An arginine on one strand of Cas2, a bacterial CRISPR-associated endoribonuclease, marks the site considered here: acidic side chains from separate helices of an 86-residue minibinder converge on it.

Target sequence: MWIVVMFDLPTDTKAARRAYTYFRKKLLQDGFTMMQYSVYIRHCASEENAEVHFGRVERFVPDDGEVRIISITDKQFERMRVYWGKRRKPPEHPPAQLELF

Starting binder sequence: SEEEEARRQRERIARALRRVRRELIREGKGSPDVLGIIRTFLFVPEKLGKPLEELIAQARESERYVLDPSEKEAYRRIAEALERLR

Predicted starting complex, target first:
């Protein structure tokens, strides 16, 4: 199964940006990988293992902002539909969250 | 064409990652968590078309931060294998 963490955290002050960086660091420490801006994923072999990671993410949540977390099956993840805009998207620069840091 | 070159690059990436997986299994290092990391990199390039340099950057950043030593080694091996494709 896959855990999908989606977050919307403020970045308008230095303190907010530090909290954002801290939360992102905690996700990386717990073995999550960025799928896209503010969306991180981790594969877990069992429901029990997934529950461990749910508990950890809950403890990392900053005081301000929103964090959503869901588990999906391997089949559901593999059926993910990816749509591109009218043009092919060139990678011109790092993701915006990298620019904040 | 650009599409054909991107497809060939994804195939090279997939072969390199499957080799890393085989090596880790052969060494007795193929835990579910480690294999899950390999699967993340095999699946994401296939579905999202990420360029090689972005995948290397992600693997190196994850290696730097992840606390589990087995997972850290898996990310390191992924990064090294992808860097050889430059």
């Amino acid at each position: 199964m896959w855990i999908v963490v989606m977050f919307d955290l403020p970045t308008d002050t230095k303190a907010a940006r530090r909290a954002y960086t801290y939360f992102r660091k905690k996700l990386l420490q717990d073995g999550f990988t960025m799928m896209q801006y503010s969306v991180y994923i981790r594969h877990c072999a069992s429901e029990e293992n997934a529950e461990v990671h749910f508990g950890r993410v809950e403890r990392f949540v900053p005081d301000d902002g929103e964090v959503r977390i869901i588990s999906i099956t391997d089949k559901q993840f593999e059926r993910m539909r990816v749509y591109w805009g009218k043009r092919r998207k060139p990678p011109e620069h790092p993701p915006a969250q990298l620019e904040l840091f | 064409s650009e599409e054909e070159e991107a497809r060939r690059q994804r195939e090279r990436i997939a072969r390199a990652l499957r080799r890393v997986r085989r090596e880790l299994i052969r060494e007795g290092k193929g835990s579910p968590d480690v294999l899950g990391i390999i699967r993340t990199f095999l699946f994401v390039p296939e579905k999202l078309g990420k360029p090689l340099e972005e995948l290397i950057a992600q693997a190196r950043e994850s290696e730097r931060y992840v606390l589990d030593p087995s997972e850290k080694e898996a990310y390191r091996r992924i990064a090294e294998a992808l860097e050889r494709l430059r």

All structures and effects on binding described here are computed, not measured. The arginine is target Arg42, met by binder Asp33 and Glu71. The binder's second helix lies across target Trp2, Thr33, Ile41 and Phe77, while its third rests against target Lys25 and Leu28. Every mutation is in the binder, and each mutant is built on, and compared with, the best design so far. Mutations are carried forward only when the mutant ranks better.

The mutant p.Thr40Val + p.Lys50Val + p.Val66Tyr ranks far worse. Val40 preserves threonine's packing, and Tyr66 adds contacts, including a hydrogen bond to target Arg42. Loop residue 50, however, loses its hydrogen bond to the backbone of target Met35. Valine has no side-chain donor, making this a plausible cause, though it is not tested alone.

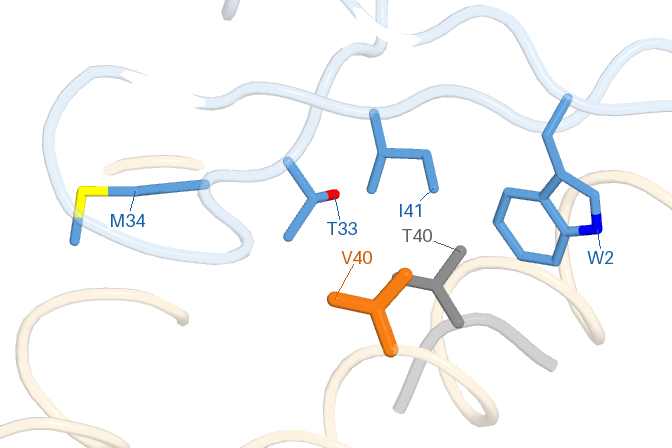
The site of p.Thr40Val, with the old side chain gray, the new one orange, and target Trp2, Thr33, Met34 and Ile41 blue. These views use one predicted model apiece and draw its polar contacts as dashes; the text counts only contacts that most of the models share.

With p.Val44Leu + p.Gly49Arg + p.Leu67Glu, predicted binding is improved. Arg49 reaches from a loop to target Trp84, where glycine offered no side chain. Leu44 only grazes the target, and Glu67 keeps leucine's backbone hydrogen bond to target Gln29. Binder Phe43 and Lys47 also gain contacts with target Ile41 and Met80, respectively. Arginine lies well against aromatic rings, which may contribute. All three mutations are kept.

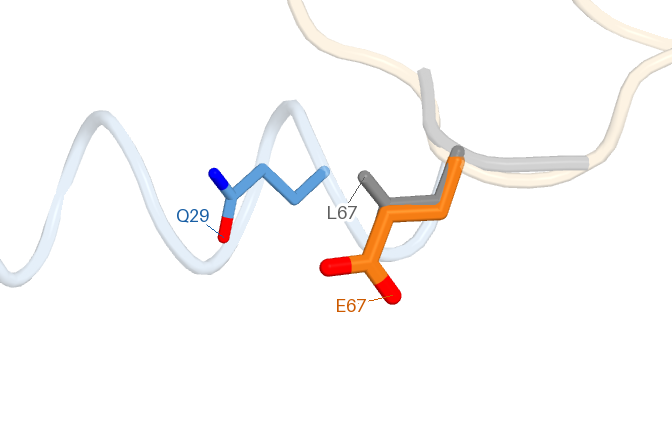
The mutation p.Leu67Glu beside target Gln29.

The combination p.Arg49Val + p.Lys50Arg is predicted to impair binding. Val49 still touches target Trp84, and Arg50 still bonds to the backbone of target Met35. Elsewhere, binder Phe43 loses target Ile41 and binder Lys47 loses target Val82, suggesting that the altered loop seats the second helix less well.

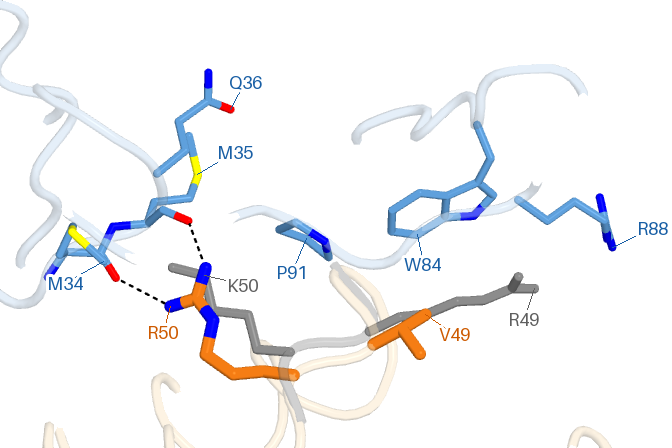
The mutations p.Arg49Val + p.Lys50Arg near target Met34, Met35, Trp84 and Arg88.

The mutant p.Leu48Gly + p.Tyr65Phe is expected to be a weaker binder. Phe65 covers target Lys25 and Leu28 as tyrosine does. Gly48 gives up leucine's packing against target Met35 and Val82, and binder Phe43 exchanges several of its partners. Removing a hydrophobic side chain from the end of the second helix seems the likelier cause.

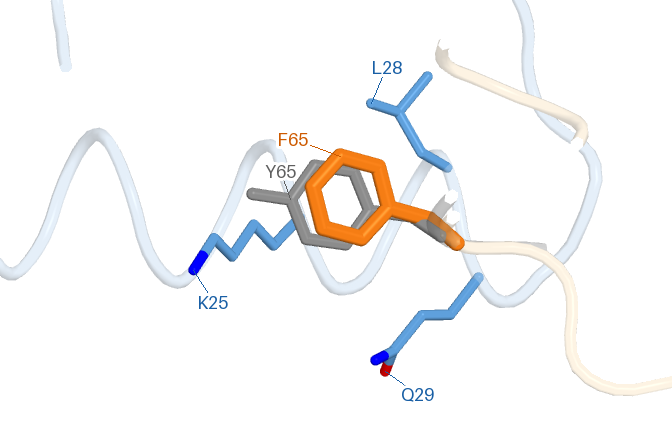
The mutation p.Tyr65Phe with target Lys25, Leu28 and Gln29.

For p.Asp33Glu + p.Glu71Leu, predicted binding is reduced. Neither position retains its salt bridge to target Arg42: leucine is uncharged, and the longer Glu33 makes only glancing contact. Binder Glu67 and Tyr75 also lose hydrogen bonds to the target backbone, so the cost may reflect a general loosening of this edge.

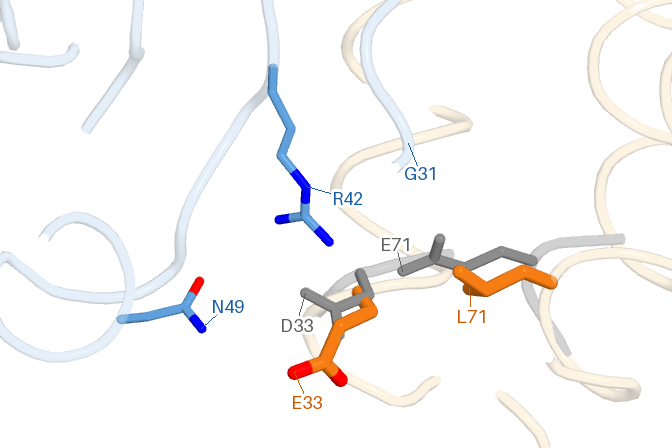
The mutations p.Asp33Glu + p.Glu71Leu around target Gly31, Arg42 and Asn49.

Introducing p.Arg39Glu + p.Leu44Phe + p.Glu67Phe is predicted to impair binding severely. Binder Arg39, in the second helix, forms salt bridges with target Asp74 and Glu78, and a glutamate there could be repelled. This mutant cannot be placed reliably on the target, however, so its contacts are unknown and either phenylalanine could share the blame.

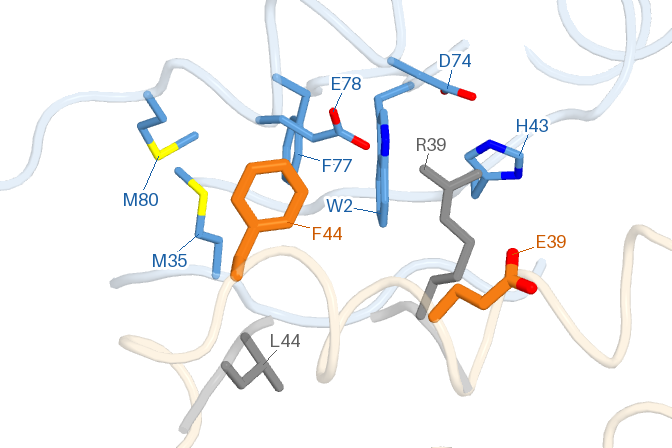
The mutations p.Arg39Glu + p.Leu44Phe, laid onto the earlier design's pose, near target Trp2, Met35, Asp74 and Glu78.

The mutant p.Asp33Glu + p.Phe43Trp + p.Tyr65Val ranks about the same. Trp43 occupies phenylalanine's hydrophobic patch of target Met35, Ile41, Phe77 and Met80, and Val65 still meets target Lys25 and Leu28. The salt bridges to target Arg42 and the backbone bond to target Gln29 disappear, while binder Lys50 gains a salt bridge to target Glu92. Gains and losses may cancel.

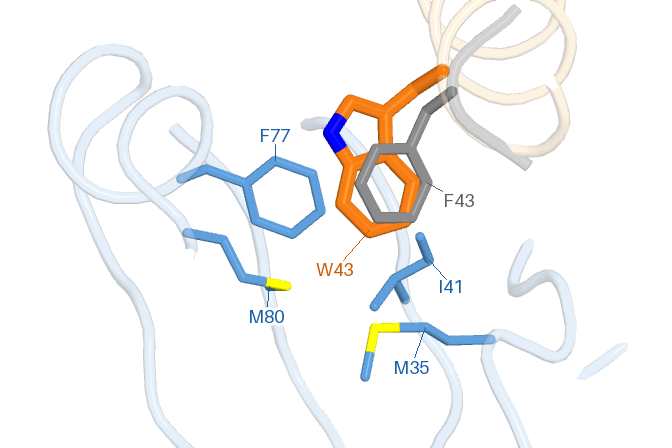
The mutation p.Phe43Trp among target Met35, Ile41, Phe77 and Met80.

The mutant p.Ser62Asn + p.Glu71Met is expected to be a stronger binder. Ser62, in the third helix, scarcely reaches the target, whereas asparagine's longer amide side chain forms a hydrogen bond with target Thr33. Met71 surrenders a salt bridge to target Arg42, which still has binder Asp33 as a partner. The new bond may outweigh that loss, although the mutations are not separated. Both are carried forward.

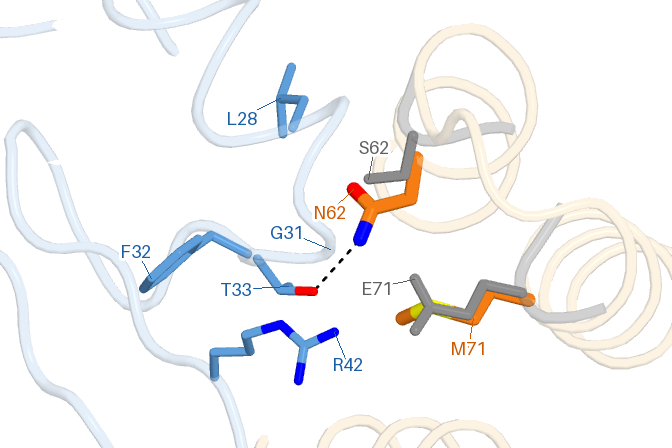
The mutations p.Ser62Asn + p.Glu71Met near target Gly31, Thr33 and Arg42.

With p.Arg39Lys + p.Lys47Glu + p.Asn62Thr, predicted binding is greatly reduced. Lys39 keeps the salt bridge to target Asp74 but lets go of target His43 and Glu78. Glu47 cannot donate lysine's hydrogen bonds to the backbone of target Glu78 and Met80, and Thr62 no longer bonds to target Thr33. Polar contacts fail at every mutated position, so no single cause stands out.

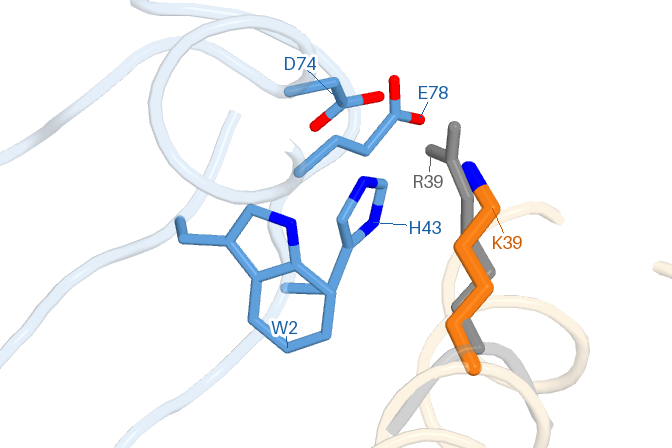
The mutation p.Arg39Lys with target Trp2, His43, Asp74 and Glu78.

The pair p.Asp33Arg + p.Phe43Trp ranks worse. Tryptophan again keeps phenylalanine's partners. Arg33, by contrast, has no lasting contact with the target, and replaces the remaining acidic partner of target Arg42 with a like charge. That reversal is the more probable explanation.

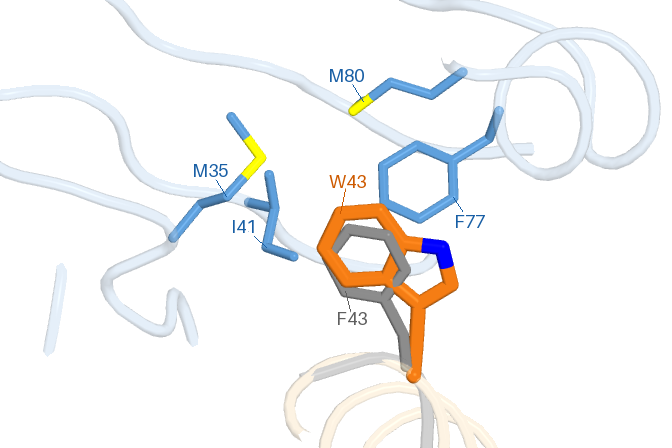
The mutation p.Phe43Trp against target Met35, Ile41, Phe77 and Met80.

After p.Tyr65Phe + p.Glu67Leu, predicted binding is essentially unchanged. Phe65 rests on target Lys25 and Leu28 without needing a hydroxyl. Leu67 holds the same hydrogen bond to target Gln29 as glutamate; because this bond joins backbone to backbone, quite different side chains can support it.

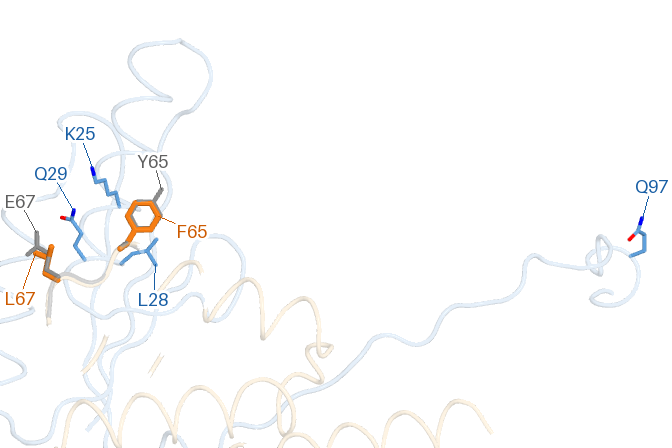
The mutations p.Tyr65Phe + p.Glu67Leu beside target Lys25, Leu28 and Gln29.

The mutant p.Arg64Leu + p.Tyr65Trp ranks about level with the best design so far. Binder position 64 makes no persistent contact with either side chain. Trp65 lies on target Lys25 and Leu28 like the smaller rings, suggesting that extra aromatic surface earns little on this target helix.

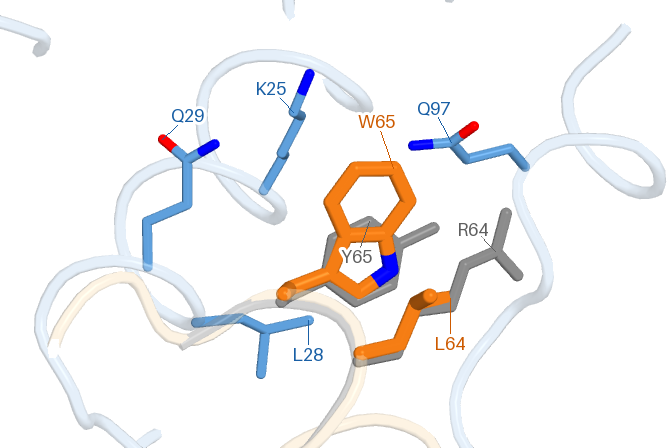
The mutations p.Arg64Leu + p.Tyr65Trp near target Lys25, Leu28 and Gln29.

The mutant p.Arg49Gly + p.Pro51Gly + p.Met71Leu is expected to be a much weaker binder. Gly49 loses most of the contact with target Trp84, Gly51 loses proline's light touch on target Pro91, and position 71 remains marginal. Binder Arg39 also stops packing against target His43. Lost packing and a more flexible, glycine-rich loop could both contribute.

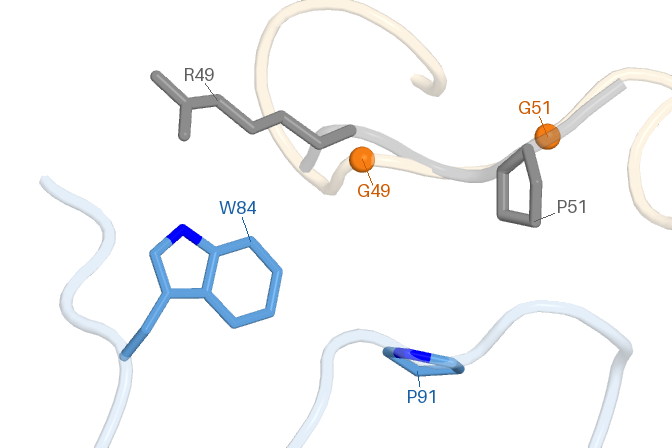
The mutations p.Arg49Gly + p.Pro51Gly with target Trp84 and Pro91.

The combination p.Pro45Leu + p.Lys50Arg is predicted to improve binding. Arginine's branched donor group bonds to the backbone of target Met34 as well as Met35, although binder Thr40 and Leu48 each lose some packing. Leu45 stays clear of the target, but replacing proline may steady the second helix. Since p.Lys50Arg earlier appears in a mutant that ranks worse, it cannot simply take the credit. Both mutations are kept.

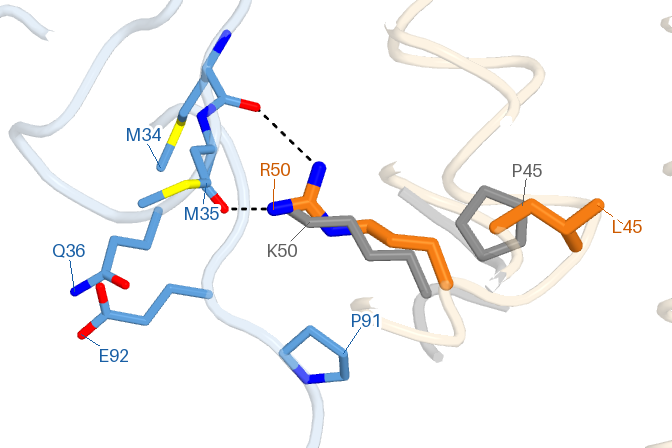
The mutations p.Pro45Leu + p.Lys50Arg near target Met34, Met35 and Gln36.

For p.Val66Leu + p.Glu67Ser, predicted binding is reduced. Leu66 skims the target just as valine does. Ser67 loses both the packing and the backbone hydrogen bond with target Gln29. A larger side chain may help hold this loop where the two backbones can pair.

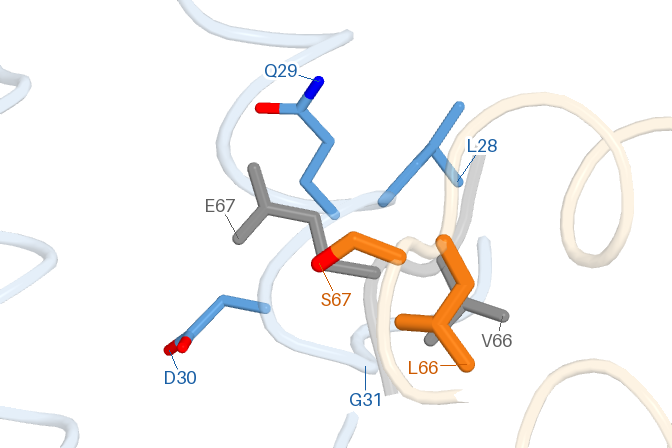
The mutations p.Val66Leu + p.Glu67Ser along target Leu28, Gln29, Asp30 and Gly31.

The mutant p.Asp33Glu + p.Phe43Tyr + p.Glu54Asp ranks worse. Glu33 again fails to form aspartate's salt bridge with target Arg42. Tyr43 keeps the same hydrophobic neighbors but brings a hydroxyl among them, and the shorter Asp54, in the third helix, retains target His93 while losing target Pro91. Any of these could carry a cost.

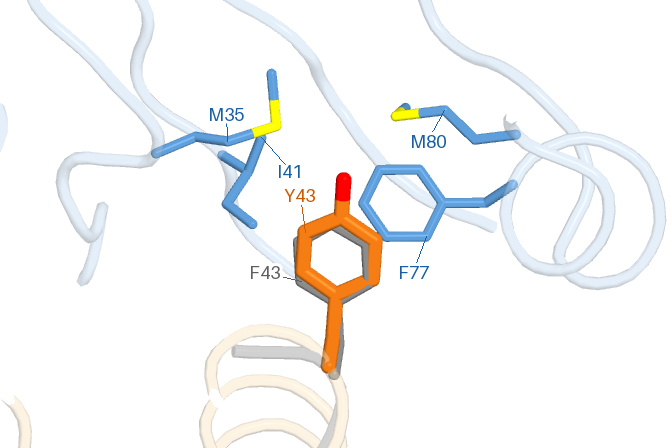
The mutation p.Phe43Tyr among target Met35, Ile41, Phe77 and Met80.

Introducing p.Asp33Tyr + p.Glu67Trp is predicted to impair binding. Tyr33 trades the salt bridge with target Arg42 for packing and a hydrogen bond with target Asn49. Trp67 keeps the backbone pairing, adds another hydrogen bond to target Gln29 and spreads onto target Asp30 and Phe60. These additions may be worth less than the lost charge pair.

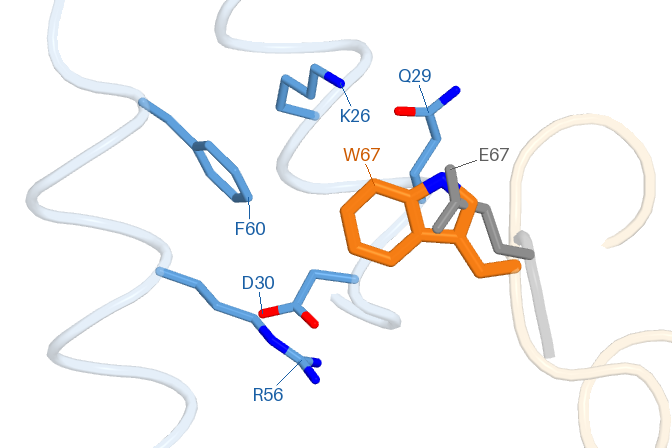
The mutation p.Glu67Trp near target Gln29, Asp30 and Phe60.

With p.Arg39Ala + p.Ala57Gly, predicted binding is about unchanged. Ala39 still touches target Trp2 but loses target His43 and the salt bridges to target Asp74 and Glu78. Position 57 is outside the interface. Binder Thr40 regains target Ile41 and binder Tyr75 bonds to target Thr33, which may compensate. Alternatively, the salt bridges may barely repay the cost of shedding water.

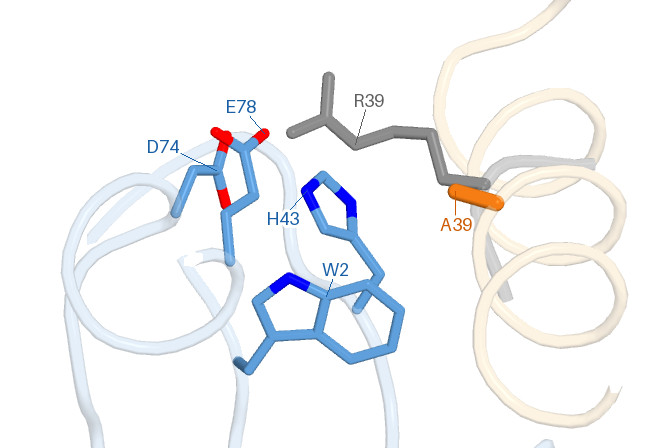
The mutation p.Arg39Ala with target Trp2, His43, Asp74 and Glu78.

The mutant p.Arg39Ala + p.Glu61Arg ranks about the same. Arg61, in the third helix, loses glutamate's salt bridge to target Arg24 but stays on target Leu28, and gains packing and a backbone hydrogen bond at target Phe101. Ala39 again keeps only target Trp2, supporting the inference that binder Arg39 is dispensable.

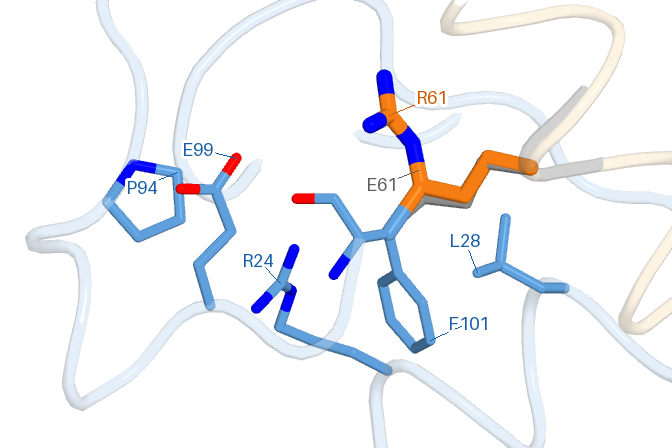
The mutation p.Glu61Arg near target Arg24, Leu28 and Phe101.

The best design overall carries p.Val44Leu + p.Pro45Leu + p.Gly49Arg + p.Lys50Arg + p.Ser62Asn + p.Leu67Glu + p.Glu71Met. It ranks far better than the start, and its interface is predicted with confidence.

Final binder sequence: SEEEEARRQRERIARALRRVRRELIREGKGSPDVLGIIRTFLFLLEKLRRPLEELIAQARENERYVEDPSMKEAYRRIAEALERLR

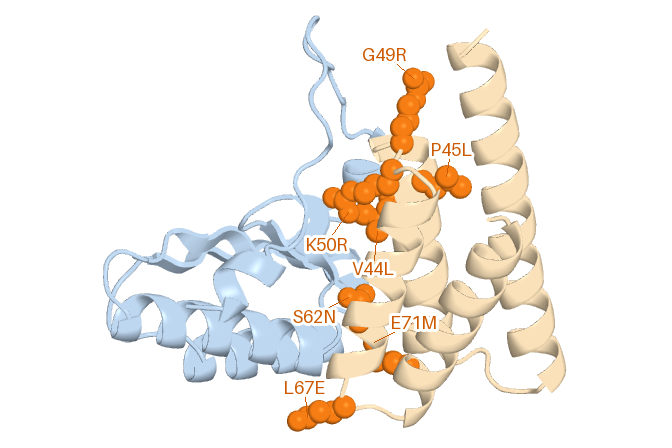
The whole final complex, with the target pale blue, the binder pale orange, and side chains that differ from the start as orange spheres.

Because the mutations come in groups, the preferences of individual positions remain inferences. The predictions favor a binder whose second helix covers the target's hydrophobic surface, with Phe43 on target Met35, Ile41, Phe77 and Met80, and Leu48 on target Val82. Around that center they favor long, basic side chains: binder Lys47 and Arg50 donating hydrogen bonds to the target backbone, and binder Arg49 lying on target Trp84. Elsewhere they favor binder Asp33 opposite target Arg42, binder Asn62 bonded to target Thr33, and a residue such as glutamate or leucine at binder position 67 that preserves backbone pairing with target Gln29.

Binder position 65 accepts several hydrophobic side chains, and position 39 accepts alanine despite arginine's extensive contacts. The predictions argue against glycine at binder positions 48, 49 and 51, valine at 49 or 50, serine at 67, and charge reversals at 33, 39 and 47. They also favor keeping the well-placed polar contacts over trading them for bulky side chains that merely touch more of the target.